# Reading a Nanobody Interface Against an XRE Family Transcriptional Regulator

The binder covers a compact patch of the target made from parts of several helices and the loops between them. The patch mixes greasy and aromatic side chains with exposed acidic ones, so a binder meets both oily contacts and negative charge. The target is an XRE family transcriptional regulator from Eubacteriales, a family known for helix-turn-helix DNA binding, and the sequence may be one domain of it.

Target sequence: MKGGVNLYKKFESLLKERNVTAYQVSKNTGIATATLSEWKKGTYTPKADKLLKIAQYFEVPIEYFLEKRDEINE

The binder is a nanobody, a single antibody domain that reaches its target through three loops, CDR1 to CDR3. Residues are numbered sequentially along each chain.

Starting nanobody sequence: QVQLQESGGGLVQPGGSLRLSCTASESLLSLFSVGWYRQISGKERELVARIRILIGITDYSDSVKGRFTITRDNTKNTVYLQMNSLKRGDTAVYYCNAVWFRGYEKQDIWGQGTQVTVSS

This is the structural model for those sequences.
């Protein structure tokens, strides 16, 4: 599904805005670095449980990741 | 509908210890964070310690680092603040605060507060 690429861009924007690395996110959320790498490559898309952990790390609501452009209602 | 019940405050001598408890009326897993704030007389309420429930990251004010520890027990819906090596300057009303999101709206609720008095 295409959502992995668009969703990764939102994650990448947070990394840049907050001046943190994907490795730091891995260490603080427990999400494996390989999982984040596969997400970047487009071979994996995180599910809600991992998105919730990332949202807590960045202190944003999960809606930040679910917010449309197109595919997210409400 | 989240309600918080605090306990564990009291009078203690300098160097002593106290453990505060904050029990939520709903599952902690539905919350973003739970923390303790304190209000020292004549001052603004300040963060003491906070834990993000799902990822377990803790934040402490510099004045309590190394002396206070925040932990959670998800099975009891309770967050604890262990306060060791208490100083007179720790005298304050301690408030539990729970945070969650409704969409983009950050929501929170406060406990009624519990007095901690450090006095010789």
């Amino acid at each position: 599904m295409k959502g992995g690429v668009n969703l990764y861009k939102k994650f990448e924007s947070l990394l840049k805005e907050r001046n943190v690395t994907a490795y730091q996110v891995s260490k603080n959320t427990g999400i494996a670095t390989a999982t984040l790498s596969e997400w970047k490559k487009g071979t994996y898309t995180p599910k809600a449980d991992k998105l919730l952990k990332i949202a807590q790390y960045f202190e944003v609501p999960i809606e930040y990741f679910l917010e449309k452009r197109d595919e997210i209602n409400e | 509908q989240v309600q918080l019940q605090e306990s564990g405050g009291g009078l203690v001598q300098p160097g002593g210890s106290l453990r505060l408890s904050c029990t939520a009326s709903e599952s902690l897993l539905s919350l973003f964070s739970v923390g303790w704030y304190r209000q020292i007389s004549g001052k603004e309420r300040e963060l003491v310690a906070r834990i993000r429930i799902l990822i377990g990251i803790t934040d402490y004010s510099d004045s309590v680092k190394g002396r206070f520890t925040i932990t959670r027990d998800n099975t009891k819906n309770t967050v604890y603040l262990q306060m060791n090596s208490l100083k007179r300057g720790d005298t304050a009303v301690y408030y539990c605060n729970a945070v969650w999101f409704r969409g983009y709206e950050k929501q929170d609720i406060w406990g009624q507060g519990t007095q901690v008095t450090v006095s010789s």

All structures and outcomes here were computed by a prediction model; no assay measured them.

In the starting model, CDR2 lay across target Gln56 and its neighbors. Leu54 packed on target Leu52 and Gln56, Ile55 on target Lys53, Gln56 and Tyr57, and Ile57 on target Asn28 and Tyr57. Arg50 formed a salt bridge with target Glu59. Phe32 in CDR1 sat against target Gln56 and Glu59, while Phe101 and Tyr104 in CDR3 covered the stretch from target Pro61 to Glu67.

Each variant below was compared with the working design, the best one so far. A change was carried forward only if the variant was predicted to be better.

## p.Arg52Thr

The variant p.Arg52Thr is predicted to be strongly damaging, so Arg52 stayed. In CDR2, the arginine side chain had hydrogen-bonded to the backbone of target Gln56 and Tyr57 and packed on target Gln56 and Glu59. With threonine, the model no longer placed the binder reliably. Threonine is shorter and uncharged, which probably left it unable to replace those contacts near an acidic residue.

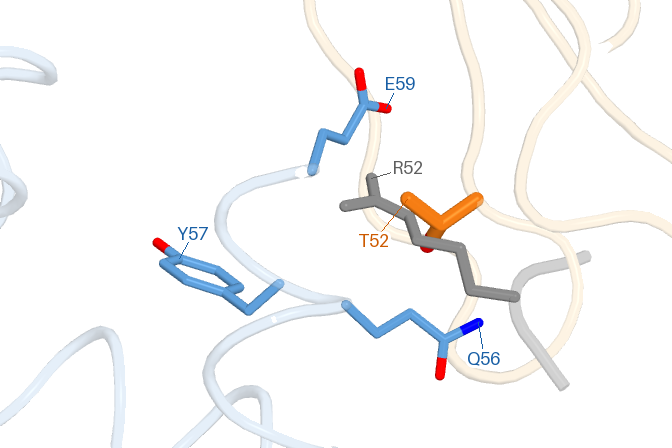
Close-up of p.Arg52Thr with target Gln56, Tyr57 and Glu59; the old side chain is gray, the new one orange and the target blue. In every panel, a dashed line is a polar contact in that particular model; the text counts only contacts that most of the models share.

## p.Leu54Phe with p.Phe101Tyr

Together, p.Leu54Phe and p.Phe101Tyr are predicted to make binding much weaker, and neither was kept. Leu54 had packed on target Leu52 and Gln56, with its backbone hydrogen-bonded to target Gln56; Phe101 had packed on target Pro61. No trustworthy pose remained for either new residue. Phenylalanine's extra bulk or tyrosine's added hydroxyl may have been at fault, but the pair cannot tell us which.

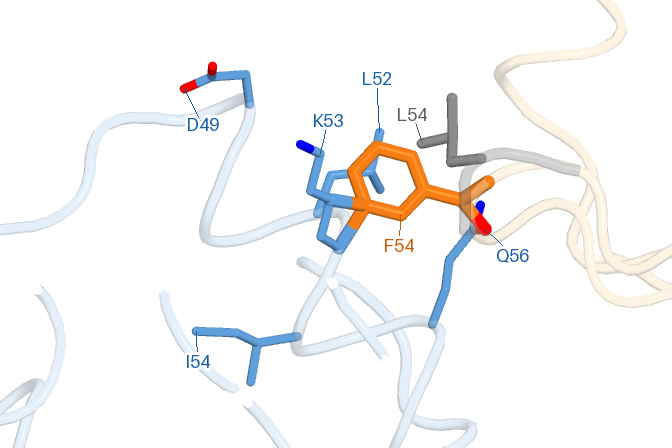
Close-up of p.Leu54Phe with target Asp49, Leu52, Lys53, Ile54 and Gln56.

## p.Phe32Ala with p.Ile55Leu

The pair p.Phe32Ala and p.Ile55Leu is much less likely to bind, by the model, and was set aside. Phe32 had packed on target Gln56 and Glu59, and Ile55 on target Lys53, Gln56 and Tyr57; both backbones had hydrogen-bonded to target Gln56. The variant's placement was too uncertain to read new contacts. Alanine's loss of side-chain surface is a plausible contributor, though the leucine change was not tested separately here.

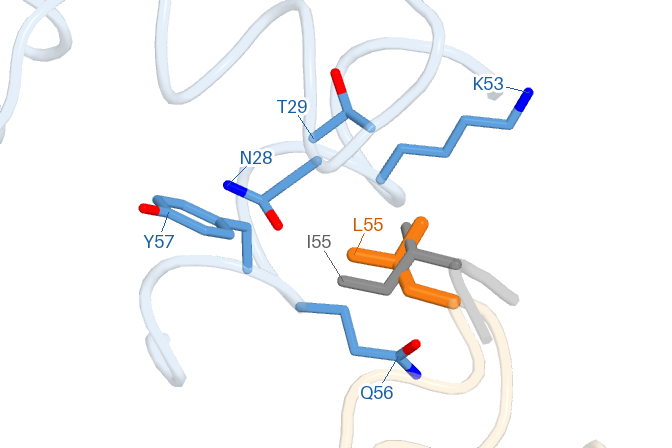
Close-up of p.Ile55Leu with target Asn28, Thr29, Lys53, Gln56 and Tyr57.

## p.Leu54Glu

On its own, p.Leu54Glu is predicted to be severely deleterious, and the working design kept its leucine. That leucine had rested on target Leu52 and Gln56. Glutamate brought a negative charge to a place where a greasy side chain had met another, and the model lost confidence in the arrangement. The likely reason is the cost of burying charge beside target Leu52.

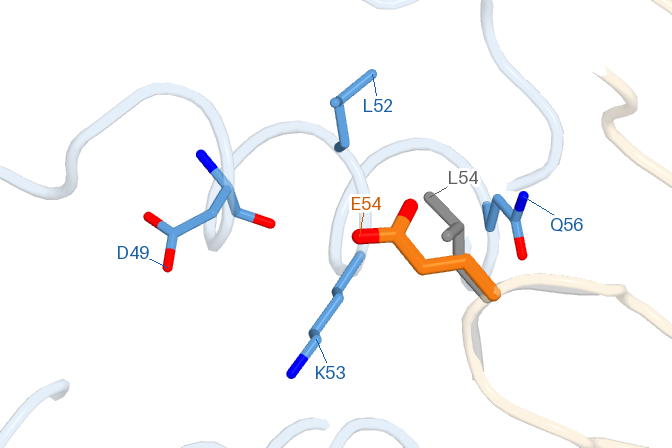
Close-up of p.Leu54Glu, laid onto the earlier design's pose, with target Asp49, Leu52, Lys53 and Gln56.

## p.Leu54Arg

For p.Leu54Arg, the modelled interaction gets far weaker, and the change was dropped. The position was the same and the charge was reversed, yet again the binder had no dependable placement. Since neither sign of charge was accepted, the simplest inference is that this spot beside target Leu52 favors a nonpolar side chain.

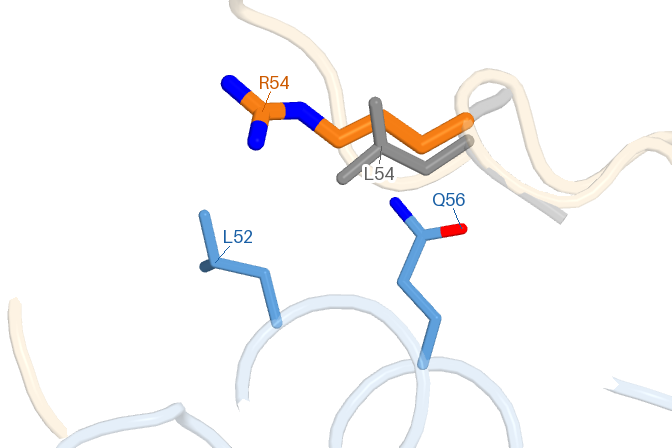
Close-up of p.Leu54Arg, laid onto the earlier design's pose, with target Leu52 and Gln56.

## p.Ile57Val with p.Gly103Leu

Combining p.Ile57Val with p.Gly103Leu is predicted to be highly damaging, so both residues reverted. Ile57, late in CDR2, had packed on target Asn28 and Tyr57. Gly103, in CDR3, had only grazed target Pro61 and Glu63. The new pose could not be trusted. Valine is a little smaller than isoleucine, while leucine is far bulkier than glycine; crowding from the latter is possible, but the two effects remain entangled.

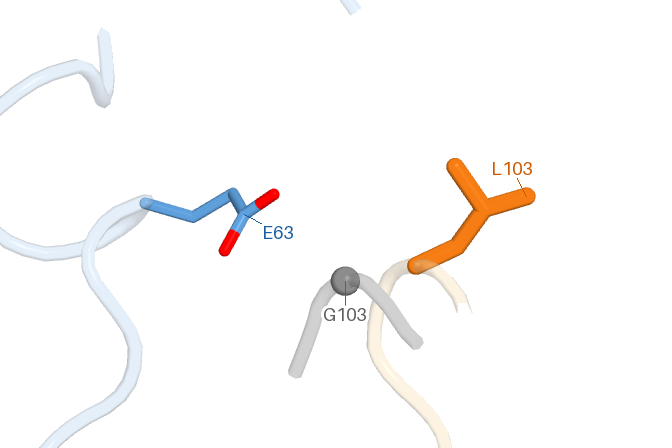
Close-up of p.Gly103Leu, laid onto the earlier design's pose, with target Glu63.

## p.Ile57Leu with p.Tyr104Phe

The variant carrying p.Ile57Leu and p.Tyr104Phe is predicted to bind more tightly, and it became the working design. Leu57 kept the packing on target Asn28 and Tyr57. Phe104 still packed on target Pro61, Glu63 and Tyr64, but it gave up the tyrosine's hydrogen bonds to target Glu67 and to the backbone of target Glu63. Those bonds were evidently not essential in the model. A less polar ring may suit this contact, although the credit cannot be divided.

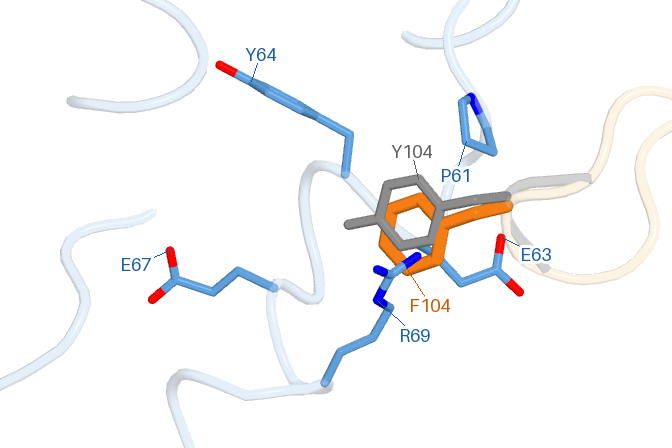
Close-up of p.Tyr104Phe with target Pro61, Glu63, Tyr64, Glu67 and Arg69.

## p.Leu54Phe with p.Phe104Ala

With p.Leu54Phe and p.Phe104Ala together, the variant is predicted to bind much more weakly, and the working design was unchanged. Leu54 now packed on target Leu52, Lys53 and Gln56, and Phe104 on target Pro61, Glu63 and Tyr64. The model settled on no clear pose for the variant. Alanine removes the whole aromatic ring, a likely loss of packing, but the change at 54 may have hurt as well.

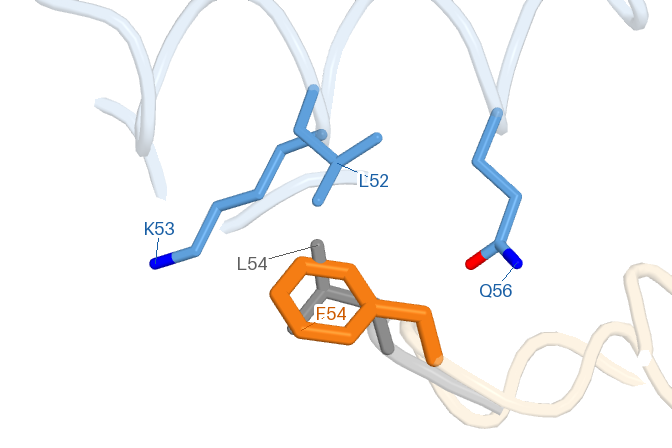
Close-up of p.Leu54Phe with target Leu52, Lys53 and Gln56.

## p.Leu54Phe with p.Ile55Leu

The neighboring changes p.Leu54Phe and p.Ile55Leu are predicted to be strongly deleterious as a pair, and were discarded. Surprisingly, the contacts looked intact. Phe54 still touched target Leu52, Lys53 and Gln56; Leu55 still touched target Thr29, Lys53, Gln56 and Tyr57; both backbone hydrogen bonds to target Gln56 survived. Arg52 even gained a salt bridge with target Glu59. The contacts do not explain this result, a reminder that a contact list is not a measure of binding.

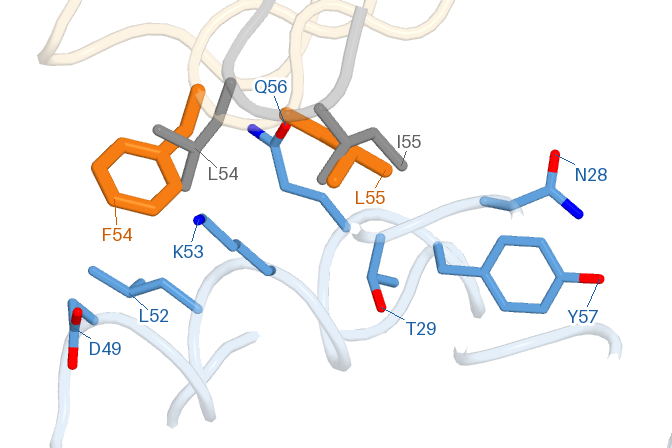
Close-up of p.Leu54Phe and p.Ile55Leu with target Asn28, Thr29, Asp49, Leu52, Lys53, Gln56 and Tyr57.

## p.Leu54Ala with p.Ile55Leu

Pairing p.Leu54Ala with p.Ile55Leu is also predicted to be markedly damaging, and the original residues stayed. Here the side chain at 54 shrank instead of growing, and the interface lost its confident placement. Alanine keeps the nonpolar character but offers little surface to target Leu52 and Lys53, which may be part of the problem. The leucine at 55 prevents a firmer conclusion.

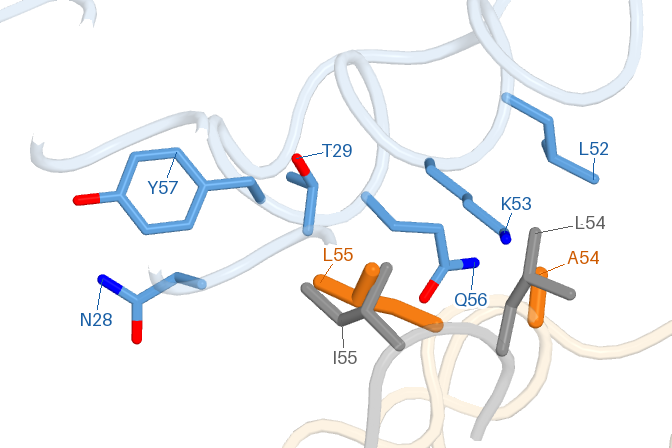
Close-up of p.Leu54Ala and p.Ile55Leu with target Asn28, Thr29, Leu52, Lys53, Gln56 and Tyr57.

## p.Ile55Val with p.Leu57Met

The variant with p.Ile55Val and p.Leu57Met is much less likely to bind, by the model, so neither change was adopted. Ile55 had packed on target Thr29, Lys53, Gln56 and Tyr57, and Leu57 on target Asn28 and Tyr57. Both replacements were nonpolar, yet no reliable pose emerged. Valine's smaller size may have cost some packing; methionine's share is unknown.

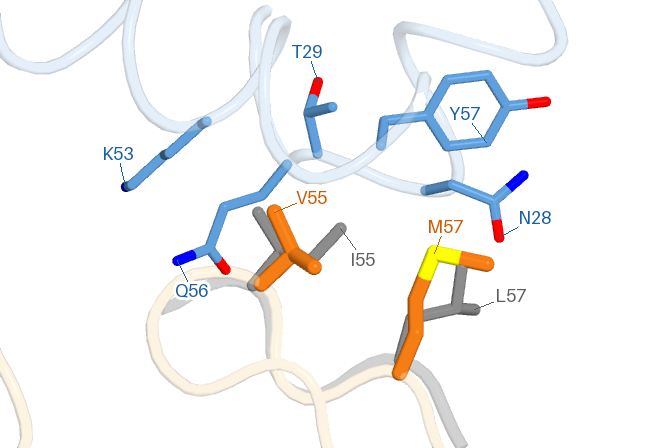
Close-up of p.Ile55Val and p.Leu57Met with target Asn28, Thr29, Lys53, Gln56 and Tyr57.

## p.Leu31Lys with p.Arg52Asn

Joined in one variant, p.Leu31Lys and p.Arg52Asn are predicted to be severely damaging, and the working design held. Position 31, in CDR1, brushed target Gln56 before and after. Asn52, however, lost the arginine's hydrogen bonds to the backbone of target Gln56 and Tyr57 and most of its packing, and Arg50 lost its salt bridge with target Glu59. Asparagine's shorter, uncharged side chain probably mattered, though Lys31 may have contributed.

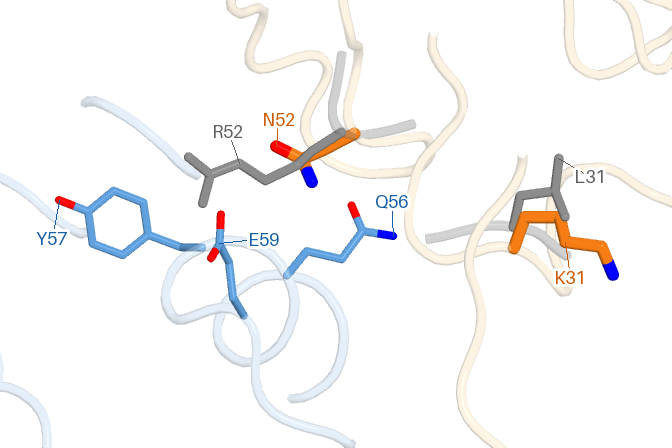
Close-up of p.Leu31Lys and p.Arg52Asn with target Gln56, Tyr57 and Glu59.

## p.Arg52Lys with p.Phe101Trp

The changes p.Arg52Lys and p.Phe101Trp are predicted to be beneficial together, and both entered the working design. Lys52 kept the packing on target Gln56 and Glu59 and a hydrogen bond to the backbone of target Tyr57, and it formed a salt bridge with target Glu59 as Arg50 lost its own. Trp101 packed on target Glu59 as well as Val60 and Pro61. Retained positive charge and a larger aromatic surface plausibly helped, in unknown proportions.

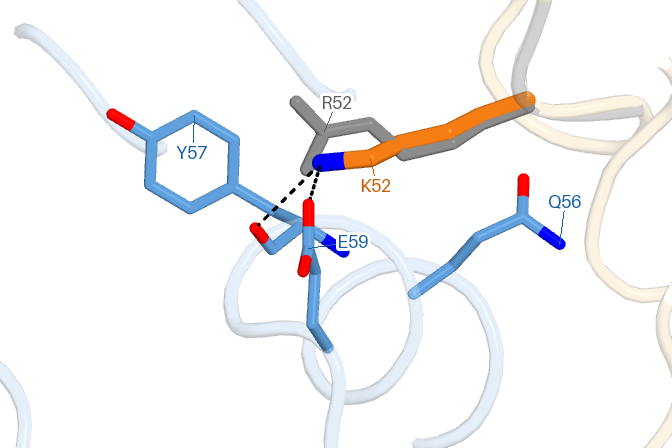
Close-up of p.Arg52Lys with target Gln56, Tyr57 and Glu59.

## p.Phe32Met

Made alone, p.Phe32Met is predicted to be advantageous, and methionine was carried forward. Met32 kept the backbone hydrogen bond to target Gln56 and packing on target Glu59, while losing the packing on target Gln56. Elsewhere, the backbone of Ile53 gained a hydrogen bond to target Gln56. An aromatic ring was therefore not required here; methionine's flexible, nonpolar chain may have let the loop settle better.

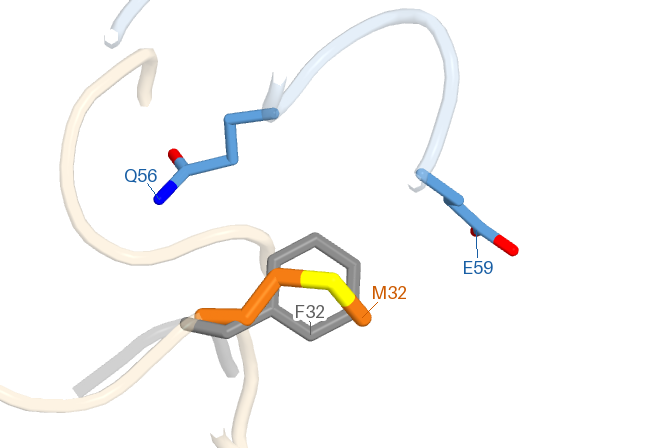
Close-up of p.Phe32Met with target Gln56 and Glu59.

## p.Leu54Lys with p.Leu57Thr

Under p.Leu54Lys and p.Leu57Thr, the modelled interaction gets much weaker, and both leucines remained. Lys54 gained a salt bridge with target Asp49 but no longer packed on target Leu52. Thr57 merely skimmed target Asn28, losing target Tyr57. Ile53 also lost its backbone hydrogen bond to target Gln56, and Trp101 its packing on target Glu59. The new salt bridge apparently did not repay the lost nonpolar contact, although the pair hides each change's share.

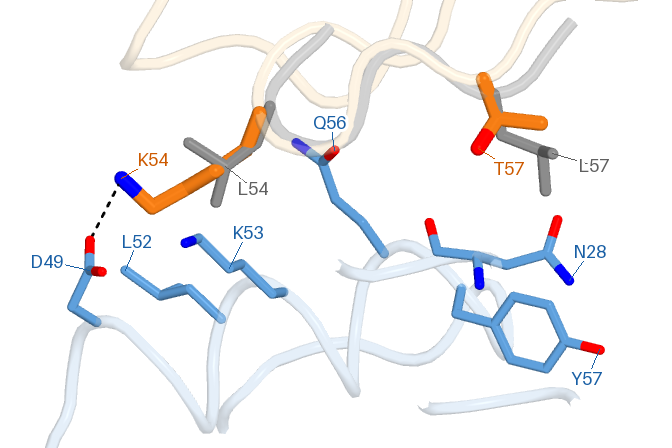
Close-up of p.Leu54Lys and p.Leu57Thr with target Asn28, Asp49, Leu52, Lys53, Gln56 and Tyr57.

## p.Phe104Asn

The single change p.Phe104Asn is predicted to be roughly neutral; with no gain to justify it, phenylalanine stayed. Phe104 had packed on target Pro61, Glu63, Tyr64 and Glu67, whereas Asn104 made only faint contact with target Pro61, Glu63 and Glu67. The thinner contacts would suggest a loss that the model did not predict, so this packing may contribute less than it appears to.

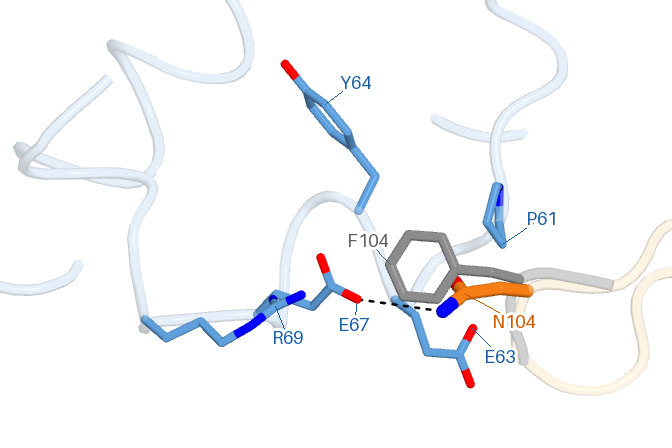
Close-up of p.Phe104Asn with target Pro61, Glu63, Tyr64, Glu67 and Arg69.

## The final design

The best design was the one carrying p.Phe32Met, p.Arg52Lys, p.Ile57Leu, p.Phe101Trp and p.Tyr104Phe. It is predicted to be far better than the starting nanobody, with a confidently modelled interface.

Final nanobody sequence: QVQLQESGGGLVQPGGSLRLSCTASESLLSLMSVGWYRQISGKERELVARIKILIGLTDYSDSVKGRFTITRDNTKNTVYLQMNSLKRGDTAVYYCNAVWWRGFEKQDIWGQGTQVTVSS

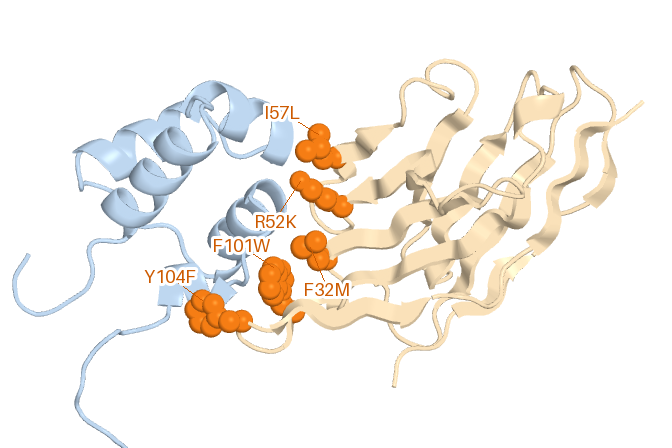
The whole final complex, target pale blue and binder pale orange, with the side chains that differ from the start as orange spheres.

## What this target wants from a binder

The predictions favor a nonpolar CDR2 ridge. Leucine at 54 is the clearest case: glutamate and arginine each failed alone, and phenylalanine, alanine and lysine failed in company. Isoleucine at 55 also looks worth keeping, but its replacements were never tested alone. At 57, leucine works, while valine, methionine and threonine appeared only in failing pairs.

Position 52 appears to need a long, positively charged side chain near target Glu59. Lysine was accepted, alongside Trp101; threonine failed alone and asparagine failed with a partner. At 32, methionine is favored over phenylalanine, while alanine remains doubtful because it was tested in a pair.

In CDR3, a broad aromatic residue at 101 is a reasonable choice against target Val60 and Pro61, though tryptophan's benefit was not isolated. Position 104 is more forgiving: phenylalanine served well, and asparagine was about equal. The predictions advise against charge at 54 and short, uncharged side chains at 52, and they caution against judging a variant by its contacts alone.